The target was the bacterial acyl carrier protein AcpP.

Target sequence: MSDTAERVKKIVIEHLGVDADKVTEQASFIDDLGADSLDTVELVMAFEEEFGVEIPDDAAETILTVGDAVKYIDKASA

Starting antibody Fv, numbered sequentially along each chain: VH: EVQLVESGGNLVQPGGSLRLSCEVSGFTLSDHDMSWVRQAPGQGLEWLSIIDSWGFTYYAESVKDRFTISRPDSKNTLYLQMNSLRAEDTGTYFCARIFYKGGSGMDVWGQGTTVTVSS VL: DIQMTQSPSSLSASVGDRVTITCQASQDIFKWLNWYQQKPGKAPKLLIYGATNLETGVSSKFSGSGSGTHFTLTISSLQPEDIATYYCQQDLNNVISFGGGTKVEIK

Modelled complex:
């Protein structure tokens, strides 16, 4: 698991209060991890803060799974 | 040093199947996102599929139910299984590596392998 | 589905000319736009990534600009070795699309 993936997983566990075993790369924030629309906004903001990246609203709409988040963050990071 | 080599292109009949291979060297295949891109004769580039370093797969709508990208453990070979082939699938098929460094792009390409779907 | 429109579809210019190729996206793709060069019978070669970043080993005669929906590739001084077809490509997400290509020739 990459450094980005470990840090994303930690944020997801902390913000959603889910078991670590449920936070897989394929896990949907909404369907699998129980996030609501407020949770997804808060997760995106937490990712921006942790990684020092900007995730505009239109890009955030493409981030549906934990793996999507890791990939976008890796792309946006210099 | 980094190299991608496609093979398996052939003449096939409509409705037939074909498996393309992309052998990699100079890097660990499972550490990278990989893609297939095709080009019909005299036409532009058409993206087909990605397999990411985590094993998730993504497909162009035109091939979604017919093509399967795969990367079996420890073989350093990417595959594209193509089923229910049609005349419009004729073209040169490339595999490509995707990098991430302040953006992303297909930084290494193979030479391509030619598929012809004809009666 | 993000559509990429390149213009012109072909152009012919003299050696030494400054050449500009444009690419339009059907929605905001921010800076997530790449440019590729493809010579006849060869695989594509990455020139520019993230709209403006020059790939390692690519001549500084190539430059990219733009963001949002409008992007340009510039060749500062066209030479015979630049005869090729040029493609833009968006990678906003995991569903990729290419522009239709711009064929560049020397007159």
């Amino acid at each position: 698991m990459s450094d980005t993936a470990e840090r994303v997983k930690k944020i997801v566990i902390e913000h959603l209060g889910v078991d670590a075993d449920k936070v897989t790369e394929q896990a949907s924030f909404i369907d699998d991890l129980g996030a609501d629309s407020l949770d997804t906004v808060e997760l995106v903001m937490a990712f921006e803060e942790e990684f020092g990246v900007e995730i505009p609203d239109d890009a955030a709409e493409t981030i549906l799974t934990v793996g999507d988040a890791v990939k976008y963050i890796d792309k946006a990071s210099a | 040093e980094v190299q991608l080599v496609e093979s398996g292109g052939n003449l096939v009949q409509p409705g037939g199947s074909l498996r393309l291979s992309c052998e990699v060297s100079g890097f660990t295949l499972s550490d990278h996102d990989m893609s297939w891109v095709r080009q019909a004769p005299g036409q532009g580039l058409e993206w087909l599929s990605i397999i990411d370093s985590w094993g998730f797969t993504y497909y162009a709508e035109s091939v979604k139910d017919r093509f399967t990208i795969s990367r079996p453990d420890s073989k350093n070979t990417l595959y594209l299984q193509m089923n229910s082939l049609r005349a419009e699938d004729t073209g040169t098929y490339f595999c490509a590596r995707i990098f991430y460094k302040g953006g992303s792009g297909m930084d290494v390409w193979g030479q391509g392998t030619t598929v012809t779907v004809s009666s | 589905d993000i559509q990429m429109t390149q213009s012109p579809s072909s152009l012919s210019a003299s050696v030494g000319d400054r050449v500009t190729i444009t690419c339009q996206a059907s929605q905001d793709i921010f800076k997530w736009l790449n440019w590729y060069q493809q010579k006849p019978g060869k695989a594509p070669k990455l020139l520019i990534y993230g709209a403006t970043n020059l790939e390692t080993g690519v001549s500084s005669k190539f430059s990219g600009s733009g963001s949002g929906t409008h992007f340009t590739l510039t060749i500062s001084s066209l030479q015979p070795e630049d005869i090729a077809t040029y493609y833009c490509q968006q990678d906003l997400n995991n569903v990729i699309s290419f522009g239709g290509g711009t064929k560049v020739e020397i007159k």

All structures and binding effects here came from computation, and none was measured.

### Step 1: Heavy-chain position 56

Mutating heavy-chain Phe56 to Asp, in CDR-H2, gave a predicted loss. The ring had rested against the target's loop residues Glu25 and Gln26, and the variant could not be placed reliably. A short acid near Glu25 probably traded packing for repulsion.

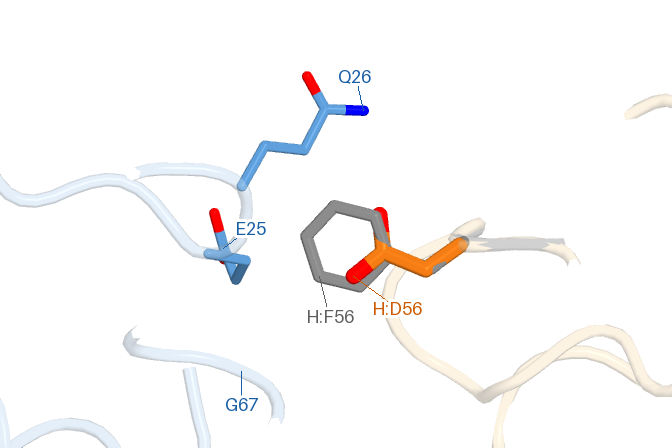
Heavy-chain Phe56 (gray) to Asp (orange), overlaid on the earlier pose, with target Glu25, Gln26 and Gly67 in blue. These views use one predicted model apiece and draw its polar contacts as dashes; the discussion ignores those that don't recur across predictions.

### Step 2: Heavy-chain positions 100 and 104

Heavy-chain Tyr100 to Trp and Ser104 to Asn, both in CDR-H3, brought a predicted loss. Tyr100 had lain against the target's helical Lys71, Asp74 and Lys75, and Ser104 against Lys75. No dependable pose emerged, and either larger side chain may have crowded the helix.

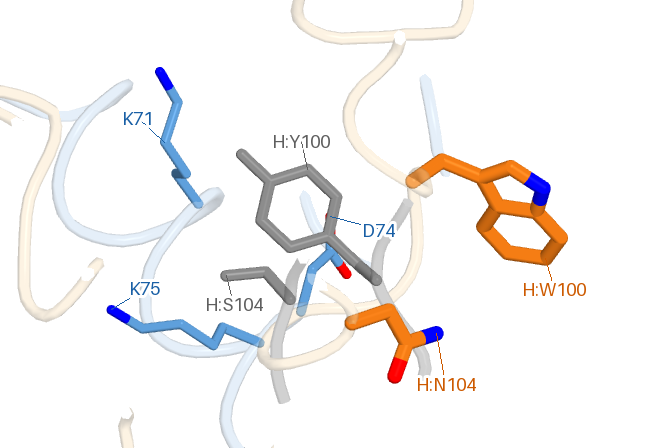
Heavy-chain Tyr100 to Trp and Ser104 to Asn, overlaid on the earlier pose, with target Lys71, Asp74 and Lys75.

### Step 3: Heavy-chain position 33

Heavy-chain Asp33 to Val, in CDR-H1, was a predicted loss. Asp33 had formed a salt bridge with target Lys71. Valine has no charge to offer, which may explain why the binding mode became uncertain.

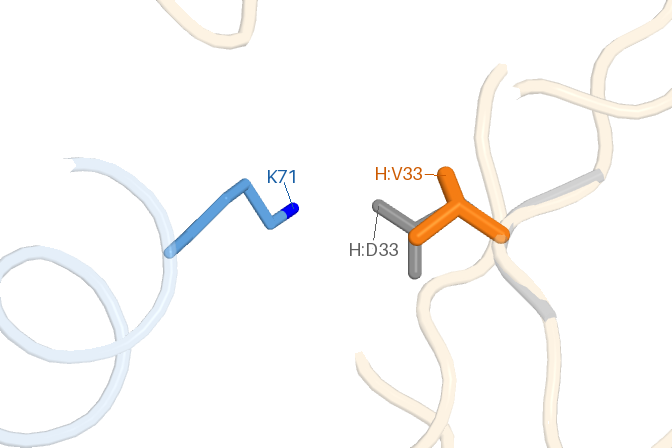
Heavy-chain Asp33 to Val, overlaid on the earlier pose, with target Lys71.

### Step 4: Heavy-chain positions 50 and 101

Heavy-chain Ile50 to Thr (CDR-H2) with Lys101 to Ser (CDR-H3) produced a predicted gain, and the pair entered the working design. Position 50 made no consistent target contact either way, while position 101 went from grazing target Ser77 to grazing Asp74.

Heavy-chain Gly102 gained a backbone-to-backbone hydrogen bond with Asp74, although heavy-chain Trp54, Phe56 and Tyr100 lost packing against Ala5, Glu25 and Asp74, respectively. The loop may have settled better, but neither mutation could be credited alone.

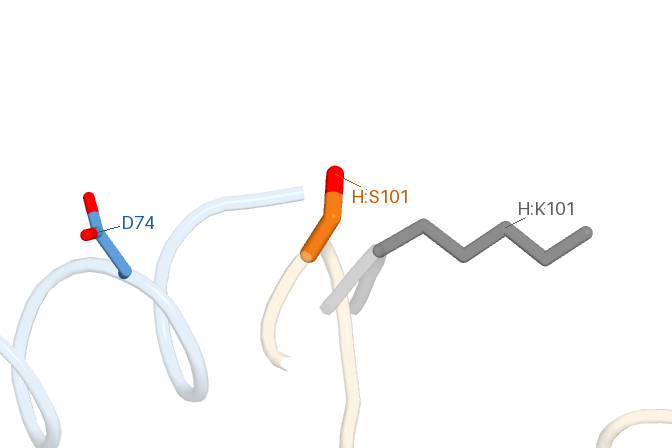
Heavy-chain Lys101 to Ser, with target Asp74.

### Step 5: Heavy-chain positions 54 and 102

Heavy-chain Trp54 to Phe (CDR-H2) plus Gly102 to Ser caused a large predicted loss. Trp54 had spanned target Glu25, Gly67, Val70 and Lys71, and Gly102 had bonded to Asp74's backbone. The variant had no trustworthy pose. A smaller ring might cover too little surface, or serine might disturb the loop's shape.

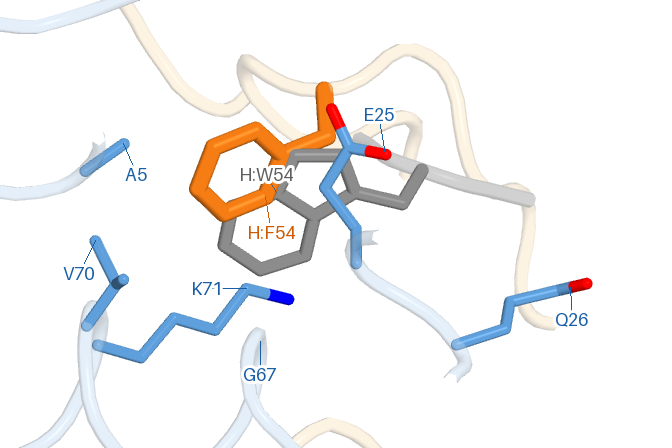
Heavy-chain Trp54 to Phe, with target Glu25, Gly67, Val70 and Lys71.

### Step 6: Heavy-chain position 101 and light-chain position 93

A predicted gain followed heavy-chain Ser101 to Tyr with light-chain Asn93 to Ser (CDR-L3), and both were kept. Tyr101 brushed target Ser77 as well as Asp74, while Ser93 retained asparagine's contact with Thr62. Light-chain Phe30 also reached target Glu54. These small shifts did not reveal which mutation helped.

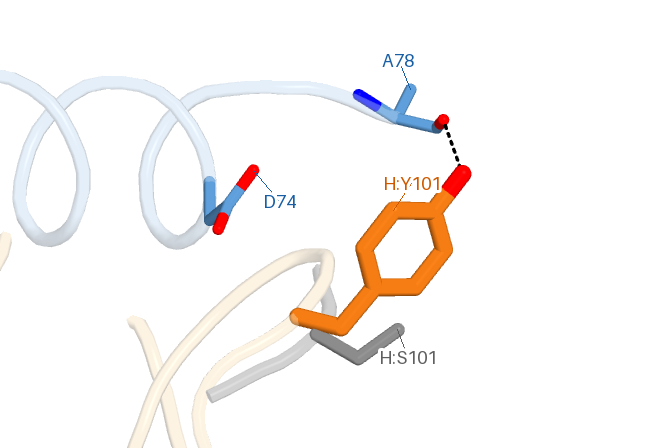
Heavy-chain Ser101 to Tyr, with target Asp74 and Ala78.

### Step 7: Light-chain position 92

Shortening light-chain Leu92 to Val, in CDR-L3, led to a large predicted loss. Leucine had nestled against the target's helical Asp58, Ala59 and Thr62, whereas valine reached only Ala59. The backbone hydrogen bond to Lys75 survived, so the side chain's reach was probably what mattered.

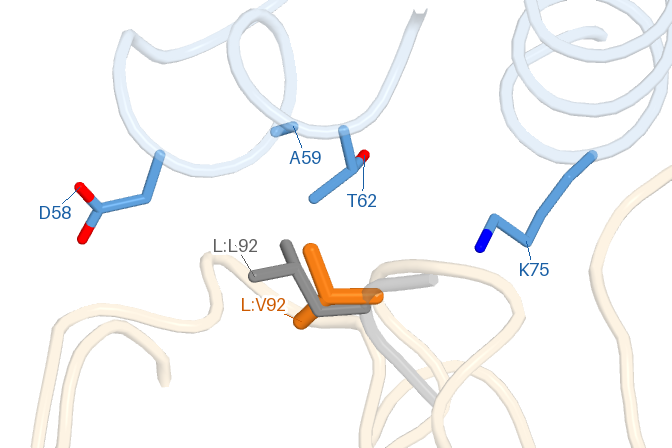
Light-chain Leu92 to Val, with target Asp58, Ala59, Thr62 and Lys75.

### Step 8: Heavy-chain position 102 and light-chain position 28

Heavy-chain Gly102 to Tyr with light-chain Asp28 to Leu (CDR-L1) was a large predicted loss. Gly102 had bonded to the backbones of target Asp74 and Ser77, and Asp28 had made a backbone hydrogen bond to Asp58. The complex could no longer be modelled with confidence. Tyrosine may not have fitted so close to the target, though leucine could also have contributed.

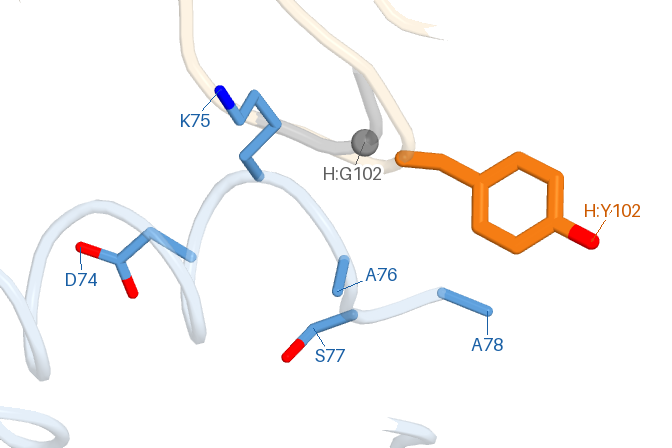
Heavy-chain Gly102 to Tyr, with target Asp74 through Ala78.

### Step 9: Light-chain position 30

Light-chain Phe30 to Ile, in CDR-L1, yielded a predicted gain and joined the working design. The ring had contacted target Glu54 and Pro56, while isoleucine sat against Pro56 and Ala59, nonpolar partners that plausibly suited it better. Light-chain Leu92 lost its own contact with Ala59, and heavy-chain Trp54 gained a backbone hydrogen bond to Gln26.

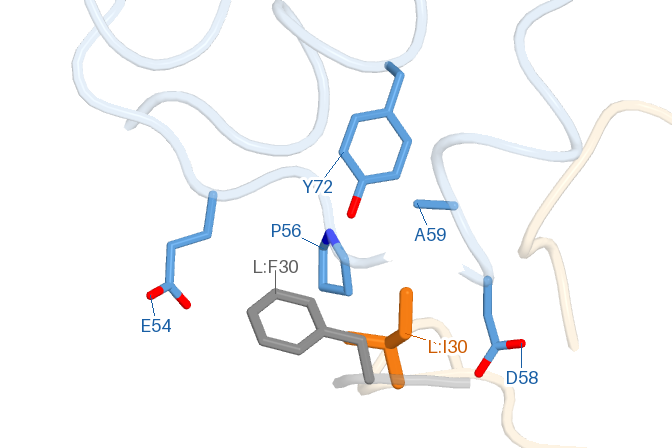
Light-chain Phe30 to Ile, with target Glu54, Pro56 and Ala59.

### Step 10: Heavy-chain position 101

Heavy-chain Tyr101 to Phe came out as a large predicted loss. Tyrosine had only skimmed target Asp74, Ser77 and Ala78, and phenylalanine settled against Ala78. Heavy-chain Trp54 lost its bond to Gln26 and its packing against Gly67 and Lys71. Removing the hydroxyl may have shifted the pose, but the local contacts did not explain so large an effect.

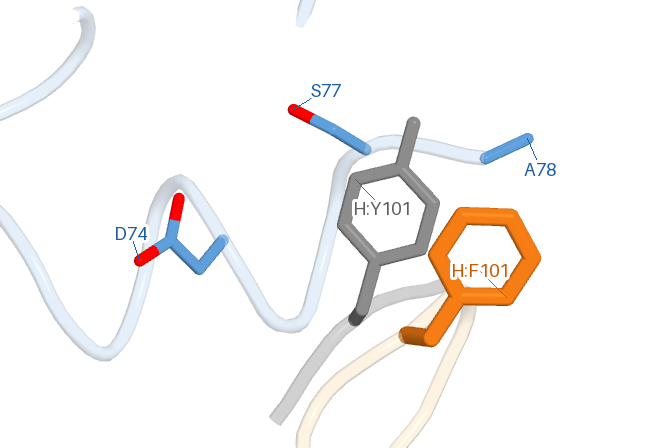
Heavy-chain Tyr101 to Phe, with target Asp74, Ser77 and Ala78.

### Step 11: Heavy-chain positions 102 and 104

Heavy-chain Gly102 to Asp and Ser104 to Asp together gave a large predicted loss. Gly102 had bonded to the backbones of target Asp74 and Ser77, Ser104 had touched Lys75, and the new pose was unresolved. Despite the nearby lysines, added bulk or repulsion from Asp74 may have dominated.

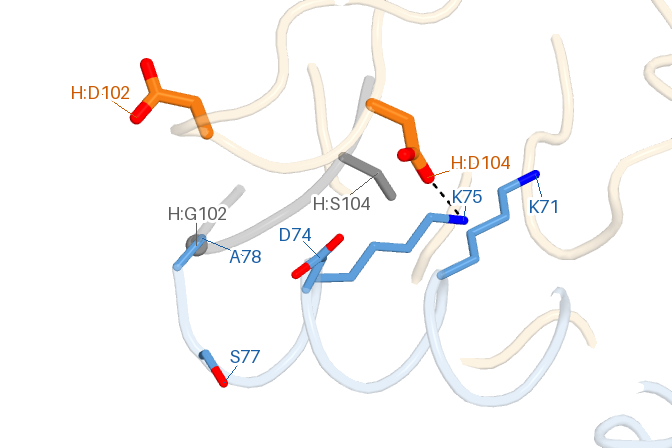
Heavy-chain Gly102 to Asp and Ser104 to Asp, with target Lys71, Asp74, Lys75 and Ser77.

### Step 12: Heavy-chain position 52

Heavy-chain Asp52 to Val, in CDR-H2, delivered a predicted gain and was carried forward. A salt bridge with target Lys71 gave way to a glancing contact. Heavy-chain Trp54 added packing against Gln26 and Asp68 but left Val70. Heavy-chain Tyr100 exchanged packing against Lys75 for a backbone-to-backbone hydrogen bond, and Gly102 lost its bond to Ser77.

With heavy-chain Asp33 already pairing with Lys71, another acid may have been dispensable, and removing it perhaps let Trp54 sit better on this acidic surface.

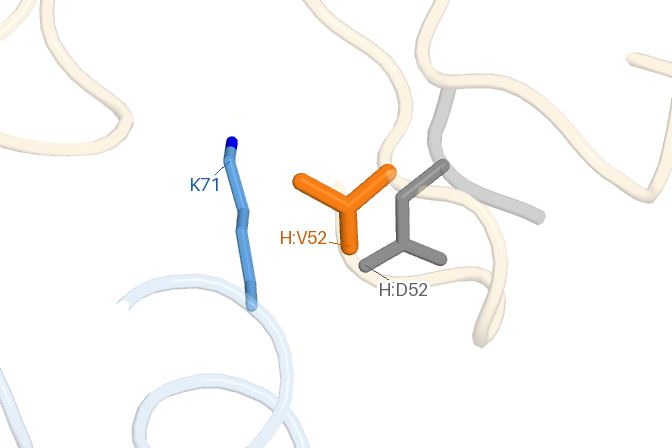
Heavy-chain Asp52 to Val, with target Lys71.

### Step 13: Heavy-chain position 33 and light-chain position 91

Combining heavy-chain Asp33 to Ala with light-chain Asp91 to Arg (CDR-L3) brought a large predicted loss. Asp33 had paired with target Lys71, and Asp91 had made a backbone hydrogen bond to Lys75. No convincing pose remained. Removing both acids and adding a positive charge probably suited these lysines poorly, though each mutation's share was unknown.

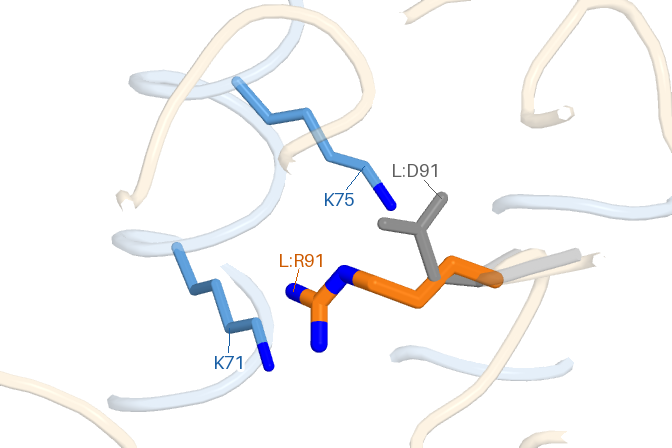
Light-chain Asp91 to Arg, overlaid on the earlier pose, with target Lys71 and Lys75.

### Step 14: Light-chain position 32

A large predicted loss came from light-chain Trp32 to Gly, in CDR-L1. Tryptophan had hydrogen-bonded to target Tyr72 and covered Tyr72, Lys75 and Ala76. Glycine presumably left that helical patch bare, and the antibody's placement became unreliable.

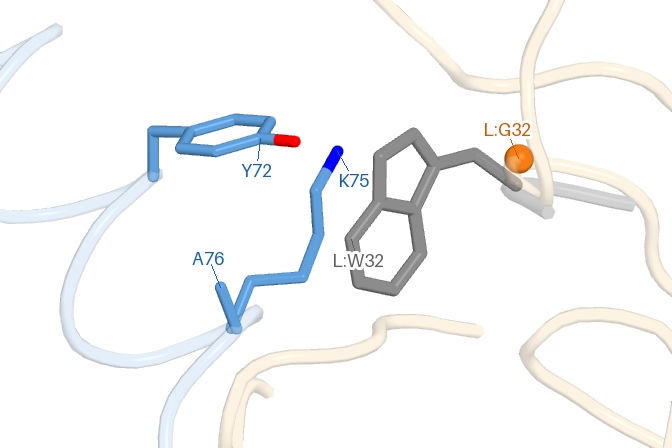
Light-chain Trp32 to Gly, overlaid on the earlier pose, with target Tyr72, Lys75 and Ala76.

### Step 15: Heavy-chain position 103

Heavy-chain Gly103 to Ile, in CDR-H3, resulted in a large predicted loss. Glycine had bonded backbone to backbone with target Lys75, and the variant had no well-defined pose. A branched side chain likely blocked that close approach or strained the loop.

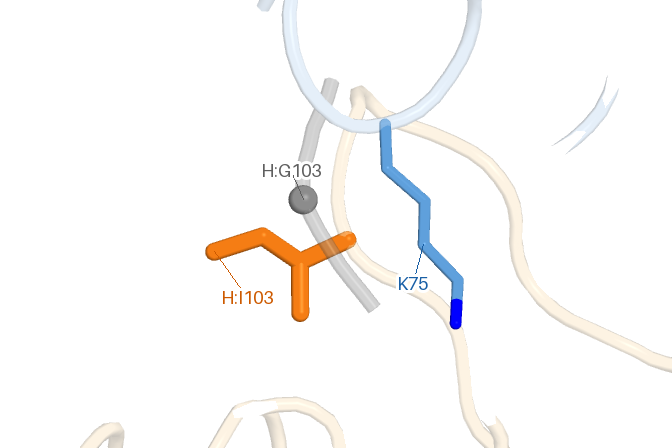
Heavy-chain Gly103 to Ile, with target Lys75.

### Step 16: Heavy-chain position 33

Heavy-chain Asp33 to Gln was a large predicted loss. Glutamine could not reproduce the salt bridge to target Lys71, and the binding mode was again uncertain. Since valine had also fared worse, the negative charge seemed to matter more than polarity alone.

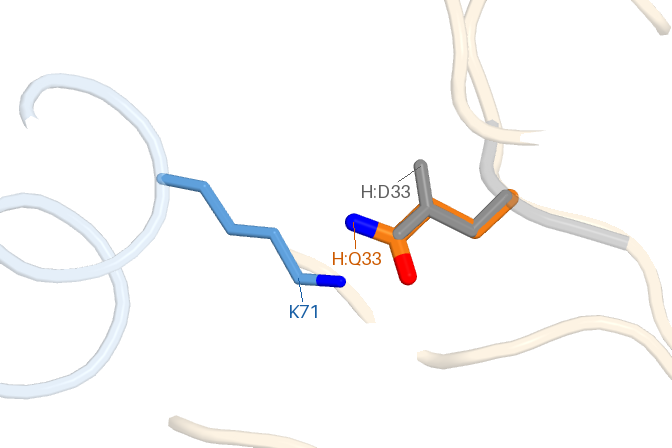
Heavy-chain Asp33 to Gln, overlaid on the earlier pose, with target Lys71.

The best design came from step 12 and carried heavy-chain Thr50, Val52 and Tyr101 with light-chain Ile30 and Ser93. It showed a large predicted gain over the start, with a confidently modelled interface.

Final design: VH: EVQLVESGGNLVQPGGSLRLSCEVSGFTLSDHDMSWVRQAPGQGLEWLSTIVSWGFTYYAESVKDRFTISRPDSKNTLYLQMNSLRAEDTGTYFCARIFYYGGSGMDVWGQGTTVTVSS VL: DIQMTQSPSSLSASVGDRVTITCQASQDIIKWLNWYQQKPGKAPKLLIYGATNLETGVSSKFSGSGSGTHFTLTISSLQPEDIATYYCQQDLSNVISFGGGTKVEIK

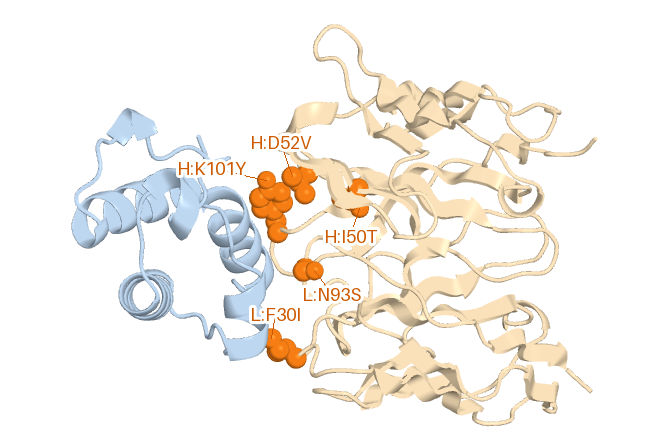
The final complex, with the target pale blue, the antibody pale orange and side chains differing from the start as orange spheres.

The predictions centered on the target helix bearing Lys71 and Lys75. They favored heavy-chain Asp33 to pair with Lys71, glycine at heavy-chain 103 to approach Lys75's backbone, and light-chain Trp32 over Tyr72, Lys75 and Ala76. Around target Pro56, Ala59 and Thr62, they favored aliphatic side chains of suitable reach, namely light-chain Ile30 and Leu92. On the heavy chain, they preferred Phe56 beside target Gln26, tyrosine over phenylalanine at 101, and valine over an extra acid at 52.

Heavy-chain Trp54, Tyr100, Gly102 and Ser104, and light-chain Asp28 and Asp91, also looked worth keeping, though they were changed only in paired mutations. The predictions argued against neutralizing heavy-chain Asp33, placing an acid beside target Glu25, trimming light-chain Trp32 or Leu92, and adding bulk where CDR-H3 met the target's backbone.